# Editing a minibinder against a PTS EIIA type-4 domain-containing protein

The target is a PTS EIIA type-4 domain-containing protein from Erysipelotrichaceae, and the starting design is a helical minibinder of 94 residues.

Target sequence: MIGIIITGHGRFASGMKSALEVIAGECENVKTVDFEQGCSVQHFEEKMRETIERQHAVFGQVIICADLVGGTPFKSSVLLTLKNSNVQVAGGTNLGLLLEVQAGAKTGSDAQHVLQNALEMCAGSMTLFKKKKQ

Starting design: SREEKIRRFEELREELKDIAGEIEPVDPDDEEDLIRYLKKLADMREEVLEEIDEEDTEALQEKKAIIEELIDLVIEFQLPEEAQALFEAVRRFQ

Backbone model:
């Protein structure tokens, strides 16, 4: 089983875990780190470091799902995990990605393979419904 | 543009050399070089943050700012082109 950390601006992470658990049931391998208004980058990174260490100690393999590529949650996650190949970082997380990541994480043993497959499964998942005229 | 970002990258590396006294060749088109440099920048960032915690100075804040901008550029260079535009857009709000 692979550990998951959801992180993002405001209550993105806690909100996404709530949505994930409505669909997939209780996810004991999923932790959240919110980057809320008024939180310093230093304080956020301390919380992230602690969460990464705990998840890595329990599961050995970890996937971090950040809300946006280039935001503080994503950048801090990359910086904190550069020397640990057992921790993989994704940006641009939506609920569909989290469902694929959690499904793979329950039975998978390689965080990189699980995350790569989830990203492939979610490619093109954002769409405009075409109302055909003419 | 990438050309402007590479120029900025080299400019900041020269500023960091003047402050920290360290120089090493880094090819911004070499993925392995960039990852190695990113690890070094992350270590330097941790050191400067610890120094700031003990005694915050204007010189340490300047060093931190240079390191942080270099980190942003290296991370952006490692992203696929599709994600680079979003990375840059997100930075405008940061």
């Amino acid at each position: 089983m692979i550990g998951i950390i959801i992180t993002g601006h405001g209550r993105f992470a806690s909100g996404m875990k709530s949505a994930l658990e409505v669909i997939a049931g209780e996810c004991e391998n999923v932790k959240t780190v919110d980057f809320e208004q008024g939180c310093s980058v230093q304080h956020f990174e301390e919380k992230m470091r602690e969460t990464i260490e705990r998840q890595h100690a329990v599961f050995g393999q970890v996937i971090i799902c950040a809300d946006l590529v280039g935001g503080t949650p994503f950048k801090s996650s990359v910086l904190l995990t550069l020397k640990n190949s057992n921790v993989q970082v994704a940006g641009g997380t939506n609920l569909g990605l989290l469902l694929e990541v959690q499904a793979g994480a329950k039975t998978g043993s390689d965080a990189q393979h699980v995350l790569q497959n989830a990203l492939e499964m979610c490619a093109g998942s954002m769409t405009l419904f075409k109302k055909k005229k003419q | 543009s990438r050309e402007e970002k590479i120029r900025r990258f080299e400019e900041l590396r020269e500023e960091l050399k003047d402050i920290a006294g360290e120089i090493e060749p880094v090819d911004p088109d070499d993925e392995e070089d960039l990852i190695r440099y990113l690890k070094k920048l992350a270590d330097m960032r941790e050191e400067v943050l610890e120094e700031i915690d003990e005694e915050d100075t204007e010189a340490l804040q300047e060093k931190k700012a240079i390191i942080e901008e270099l980190i942003d550029l290296v991370i952006e260079f490692q992203l696929p082109e599709e994600a680079q535009a979003l990375f840059e857009a997100v930075r405008r709000f940061q």

Helix 2 of the binder lies along the target's helical face. Leu38 and Lys39 pack on target Leu82, while Asp43, Arg45 and Glu46 form salt bridges with target Lys83, Glu45 and Arg49, respectively. Arg45 also rests on target Leu79, as does Ile71 from helix 3, and Asp72 pairs with target Lys75. On helix 4, Phe87 and Val90 cover the target loop from Leu68 to Gly70, and the terminal Gln94 hydrogen-bonds to target Thr72.

Every structure here is a computed model, and every outcome is a prediction drawn from such models, with nothing measured. Each mutant is made from the best design so far and compared with it. Residues belong to the binder unless marked as the target's.

## L38E, K39E, D72N

This mutant ranks far worse than the starting design. The model cannot place it reliably, so its contacts are unknown. The edits put acids where Leu38 and Lys39 packed on target Leu82 and remove the charge facing target Lys75. Lost nonpolar packing and a lost charge pair are both plausible causes.

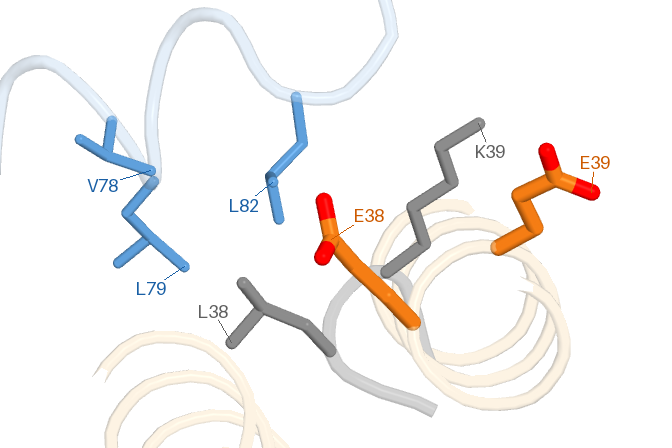
L38E and K39E beside target Val78, Leu79 and Leu82, with old side chains gray, new ones orange and target residues blue. In every panel, a dashed line is a polar contact in that particular model; the text follows the consensus of the predictions, so the two can differ.

## A42Y, L86W, F87Q

Together these edits score below the starting design. Ala42 only grazed the target, whereas Tyr42 packs on target Leu79 and hydrogen-bonds to target Arg49. Trp86 makes little contact, and Gln87 keeps target Gly70 but gives up target Val69. Leu38 and Ile75 gain packing, but Arg45 and Val90 lose some and Gln94 loses its hydrogen bond. Weaker coverage of the target loop may outweigh the gains.

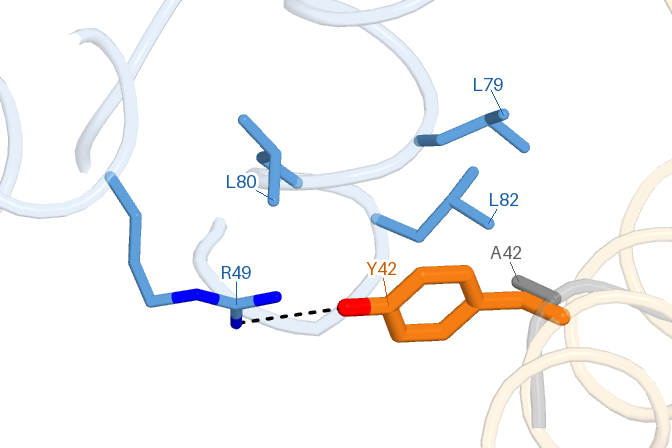
A42Y with target Arg49, Leu79, Leu80 and Leu82.

## L38Y, F87I, Q94Y

The mutant ranks far worse, and no dependable pose emerges. Tyrosines replace the leucine on target Leu82 and the glutamine bonded to target Thr72, while isoleucine replaces the ring over the target loop. All remain capable of nonpolar packing, so shape may be the difficulty.

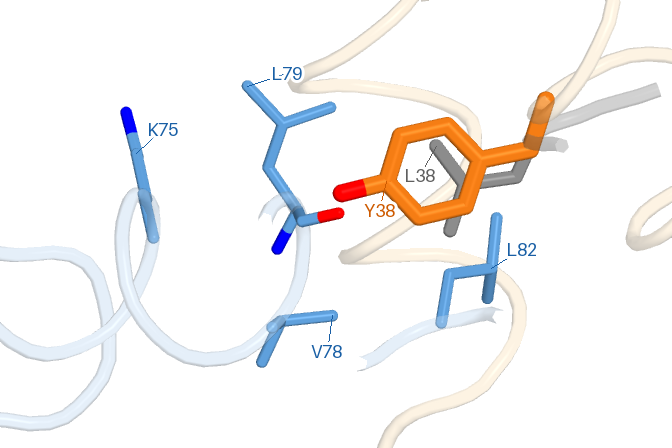
L38Y with target Lys75, Val78, Leu79 and Leu82.

## L38G, I75E, Q94K

These edits score far below the starting design and leave the binding pose uncertain. Glycine removes the side chain that met target Leu82 and tends to loosen a helix. Glu75 brings charge near target Phe74 and Val78, and Lys94 replaces the amide that bonded to target Thr72. Any of these could contribute.

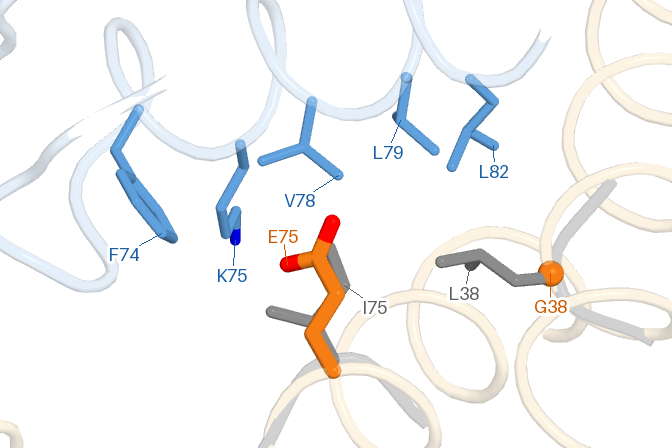
I75E and L38G, laid onto the earlier design's pose, with target Phe74, Lys75, Val78, Leu79 and Leu82.

## D33A, A59E, V74A

This mutant ranks level with the starting design, which stays the best design so far. None of these positions touches the target steadily, before or after. Elsewhere, Ile75 settles on target Val78 and Gln94 loses its bond to target Thr72, suggesting that this bond alone is not decisive.

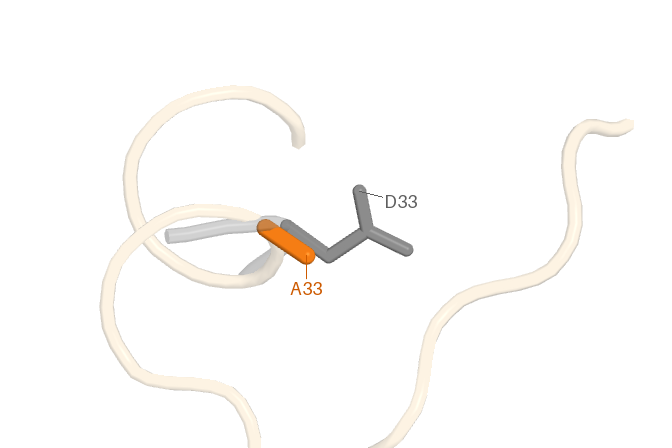
D33A, with no target residue close enough to be drawn.

## A42T, R45F, Q94L

The score falls far below that of the starting design, with no trustworthy placement on the target. Phe45 cannot replace the salt bridge to target Glu45, and the Leu94 side chain cannot hydrogen-bond to target Thr72. Thr42 adds a branched side chain that suits helices less well than alanine. Their separate effects are unknown.

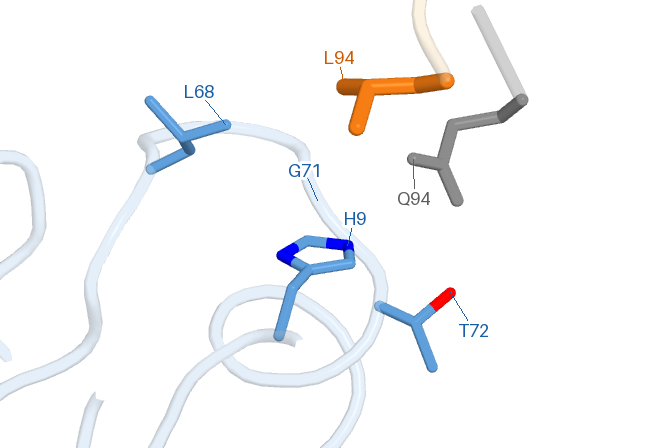
Q94L with target His9, Leu68, Gly71 and Thr72.

## R45K, D72Y, Q94N

This combination ranks far worse. Lys45 keeps the positive charge, yet loses the salt bridge to target Glu45 and only brushes target Leu79. Tyr72 abandons target Lys75. Asn94 still hydrogen-bonds to target Thr72, including its backbone, so the lost salt bridges are the likelier cause.

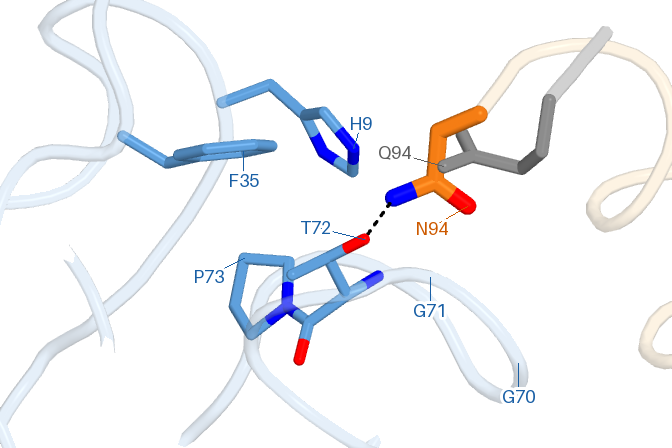
Q94N with target His9, Phe35, Gly70, Gly71, Thr72 and Pro73.

## E46L, D72E, I75L

The mutant scores below the starting design. Glu72 preserves the salt bridge to target Lys75 and packs against it, and Leu75 turns a glancing contact into packing on target Lys75 and Val78. However, Leu46 cannot pair with target Arg49, and the Gln94 bond disappears. The added packing apparently fails to cover these polar losses.

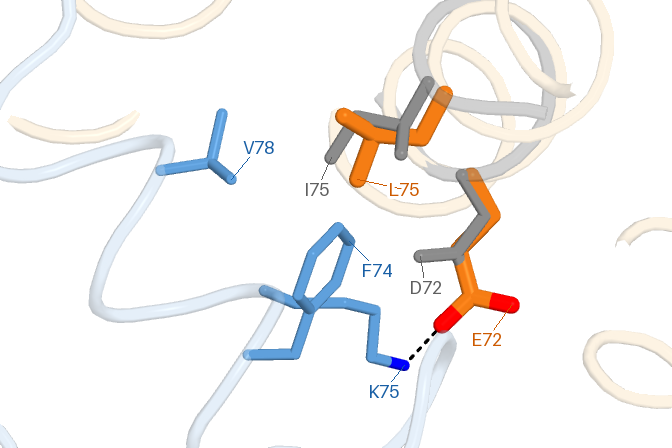
I75L and D72E with target Phe74, Lys75 and Val78.

## D43K, D53H, D72Q

With these edits the design ranks far worse. Lys43 puts a positive charge where an acid paired with target Lys83, and that contact vanishes. Gln72 reduces the salt bridge with target Lys75 to a hydrogen bond, while His53 loses a faint touch on target Gln42. Val90 and Gln94 also lose contacts. The target's lysines appear to prefer acidic partners.

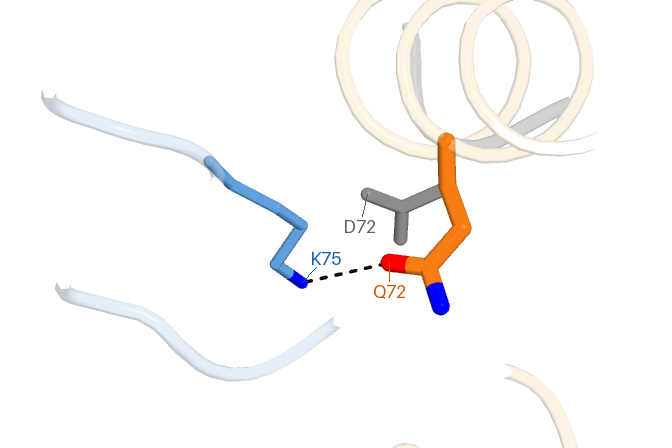
D72Q with target Lys75.

## D43I, I75L, V90I

This mutant ranks worse than the starting design. Leu75 again packs on target Lys75 and Val78, but Ile43 trades the salt bridge with target Lys83 for a marginal contact. The larger Ile90 holds target Leu68 and loses target Gly70. Either loss could explain the drop.

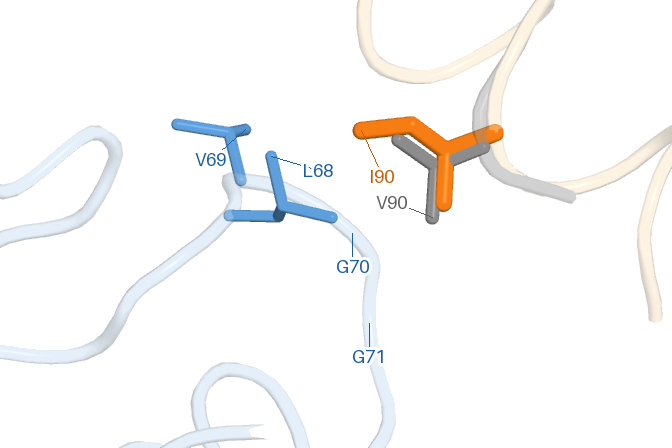
V90I with target Leu68, Val69, Gly70 and Gly71.

## D72Q, L86I, Q94T

These edits score far below the starting design. Gln72 now only skims target Gly70 and Lys75, and the short Thr94 makes no lasting contact. Position 86 merely shifts its light touch from target Val69 to target Leu68. Polar links are lost with nothing to replace them, which probably accounts for the result.

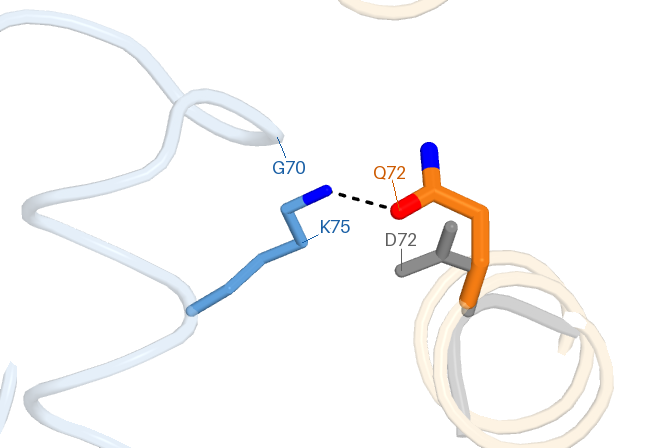
D72Q with target Gly70 and Lys75.

## R45Y, E46D, L86E

The mutant ranks far worse. Tyr45 loses target Glu45 and Leu79, and Asp46, though still acidic, seems too short to reach target Arg49. Glu86 gains packing on target Leu68 and a hydrogen bond to the backbone of target Val69, but Val90 and Gln94 lose contacts. The broken salt bridges on helix 2 likely dominate.

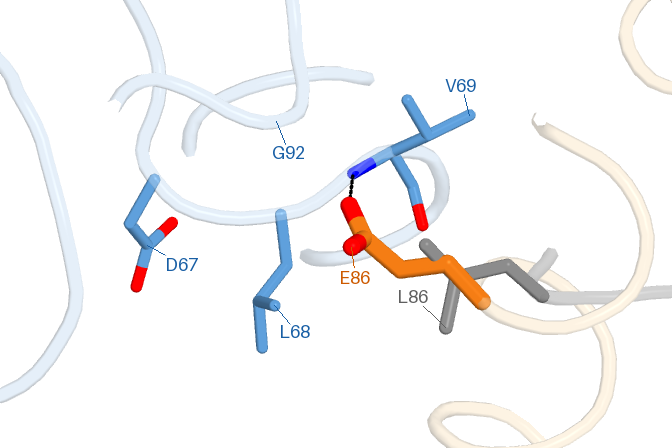
L86E with target Asp67, Leu68, Val69 and Gly92.

## D53E, L86V, F87L

This set scores below the starting design. Val86 packs on target Leu68 and Val69, and the binder's Leu79 picks up target Phe74. Glu53 loses a weak contact with target Gln42, and Leu87 keeps only target Gly70. A broad aromatic ring may cover this loop better than leucine can.

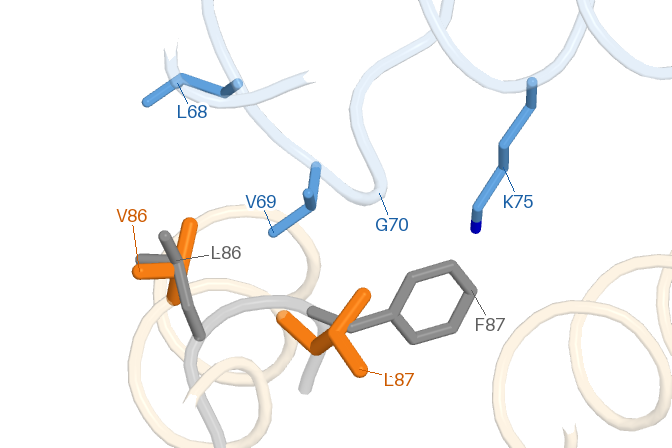
F87L and L86V with target Leu68, Val69, Gly70 and Lys75.

## K39E, L86Q, R91S

This mutant ranks better and becomes the best design so far. Glu39 keeps the packing on target Leu82 and also touches target Lys83, where an acid should be more welcome than lysine, though no salt bridge appears. Ser91 hydrogen-bonds to the backbone of target Gly70, whereas Arg91 had no steady partner. Gln86 touches the loop only lightly, and Ile75 now packs on target Val78.

No edit can take sole credit, but the result suggests that K39E was not by itself responsible for the first mutant's fall.

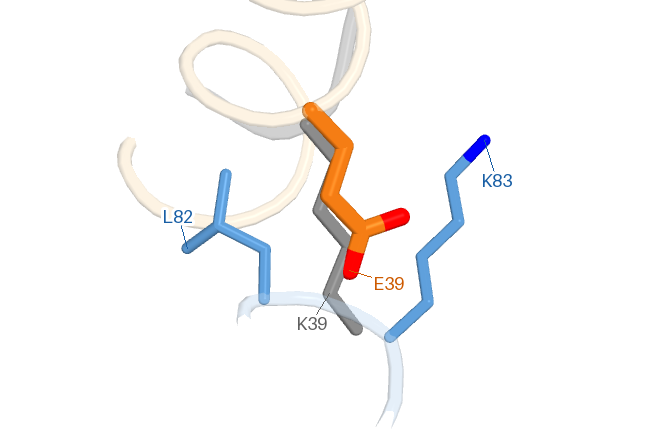
K39E with target Leu82 and Lys83.

## L60R, I75M, E76L

These edits score above the best design so far and are carried forward, joining K39E, L86Q and R91S. Ile75 packed only on target Val78, while the longer, flexible Met75 spreads across target Lys75, Val78 and Leu79. The binder's Leu79 also gains target Val69. Positions 60 and 76 have no steady target contact before or after, so methionine is the likeliest contributor, although indirect effects remain possible.

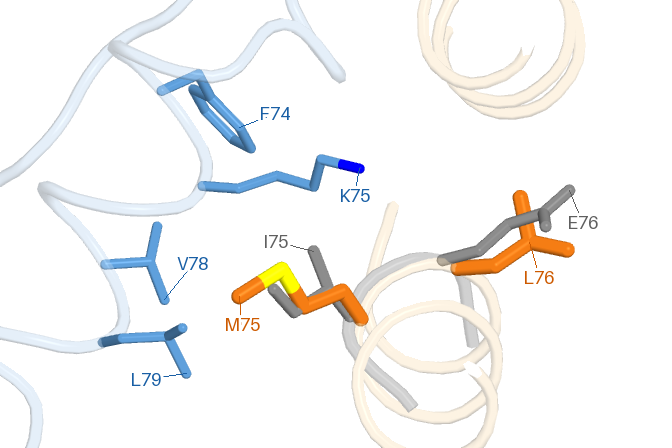
I75M and E76L with target Phe74, Lys75, Val78 and Leu79.

## E22D, L41V, M75I

The mutant ranks worse than the best design so far. Restoring isoleucine shrinks the contact to target Val78 alone, and the binder's Leu79 leaves target Val69. Positions 22 and 41 stay clear of the target. This reversal supports a role for methionine without isolating it.

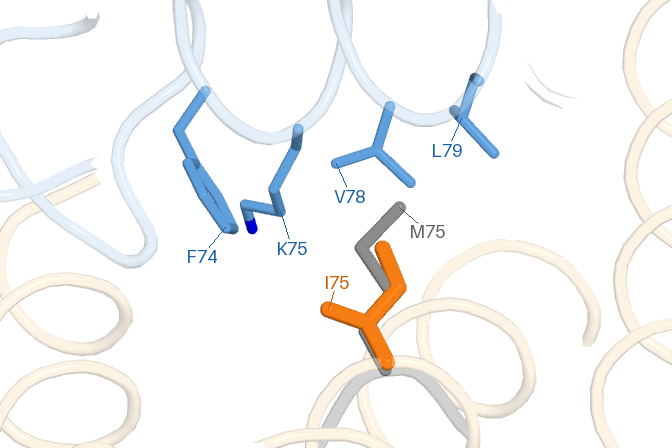
M75I with target Phe74, Lys75, Val78 and Leu79.

## E46D, F87M, S91A

This combination scores far below the best design so far. Asp46 again misses target Arg49. Phe87 by now also packs on target Phe74 and Lys75, but Met87 retains only target Val69 and Gly70. Ala91 lacks the hydroxyl that bonded to the backbone of target Gly70. Ala83 and Gln86 gain contacts with target Val69, while Val90 loses target Gly70 and Gln94 loses target His9 and Gly71. The cost is probably shared among these losses.

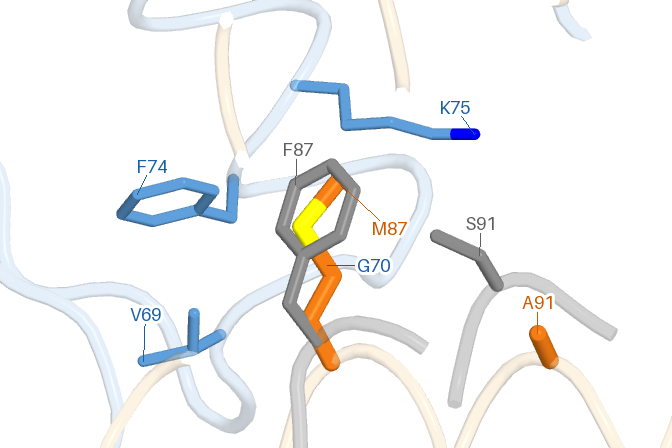
F87M and S91A with target Val69, Gly70, Phe74 and Lys75.

## E39K, D43E, L79F

This mutant ranks worse than the best design so far. Lys39 still packs on target Leu82, Glu43 keeps the salt bridge to target Lys83, and Phe79 adds target Phe74 to the contact with target Val69. The visible loss is the Ser91 hydrogen bond. Restoring a positive charge near target Lys83 may also hurt, but the contacts do not settle the cause.

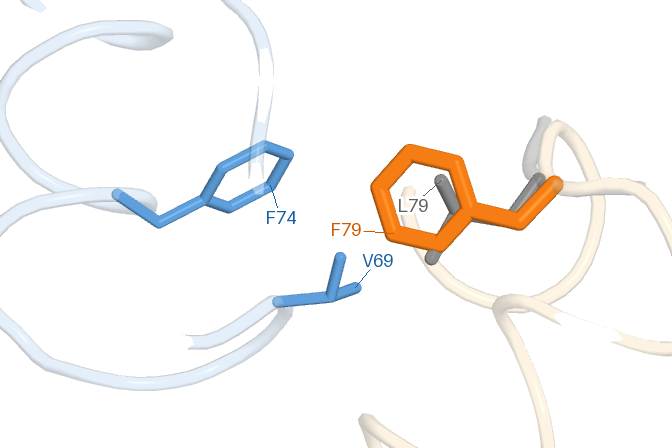
L79F with target Val69 and Phe74.

## E39K, D43E, L79N

These edits score far below the best design so far. Lys39 and Glu43 behave as before, and Asn79 touches target Val69. Glu68 gains a salt bridge to target Lys75, and Ala83 and Gln86 gain contacts with target Val69, but Phe87, Val90 and Ser91 each lose one. Only position 79 differs from the previous mutant, so the predictions favor phenylalanine over asparagine here, plausibly because the neighboring target surface is nonpolar.

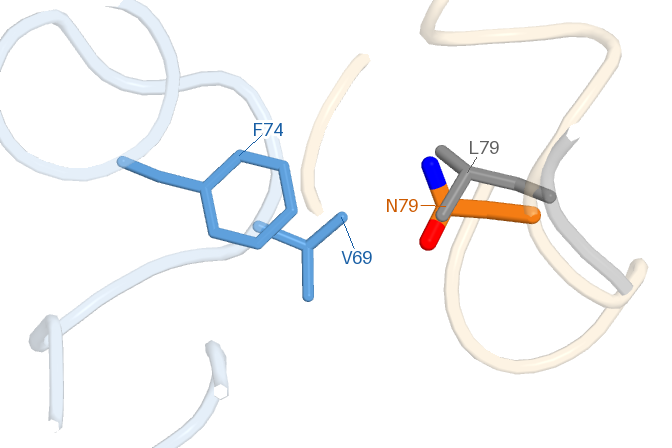
L79N with target Val69 and Phe74.

## The final design

The overall best carries K39E, L60R, I75M, E76L, L86Q and R91S. It ranks far better than the start, and its interface is predicted with confidence.

Final sequence: SREEKIRRFEELREELKDIAGEIEPVDPDDEEDLIRYLEKLADMREEVLEEIDEEDTEARQEKKAIIEELIDLVMLFQLPEEAQAQFEAVSRFQ

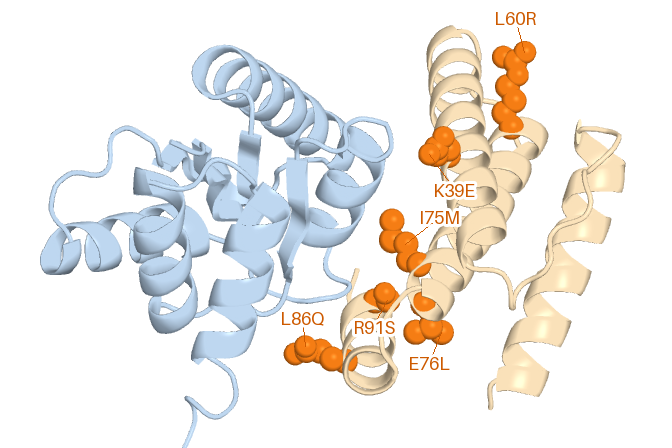
The whole final complex, with the target pale blue, the binder pale orange and side chains that differ from the start as orange spheres.

## What this target wants from a binder

The predictions favor a nonpolar core with matched charges around it. Leu38 covers target Leu82, Ile71 covers target Leu79, and a long, flexible Met75 spans target Lys75, Val78 and Leu79. The salt bridges come from Asp43 to target Lys83, Arg45 to target Glu45, Glu46 to target Arg49 and Asp72 to target Lys75. Glu39 adds an acid near target Lys83 while packing on target Leu82.

Along the target loop, the models favor nonpolar Leu79, aromatic Phe87 and compact Val90. A small hydroxyl-bearing Ser91 bonds to the backbone of target Gly70, and the amide of Gln94 reaches target His9 and Thr72.

The predictions disfavor neutralizing or reversing the salt-bridging charges, shortening Glu46, swapping Arg45 even for lysine, putting asparagine at 79, and replacing Leu38, Phe87 or Gln94. Because edits came in groups, most of these preferences are inferences. Across the mutants, new contacts seldom make up in predicted binding for established ones that are lost.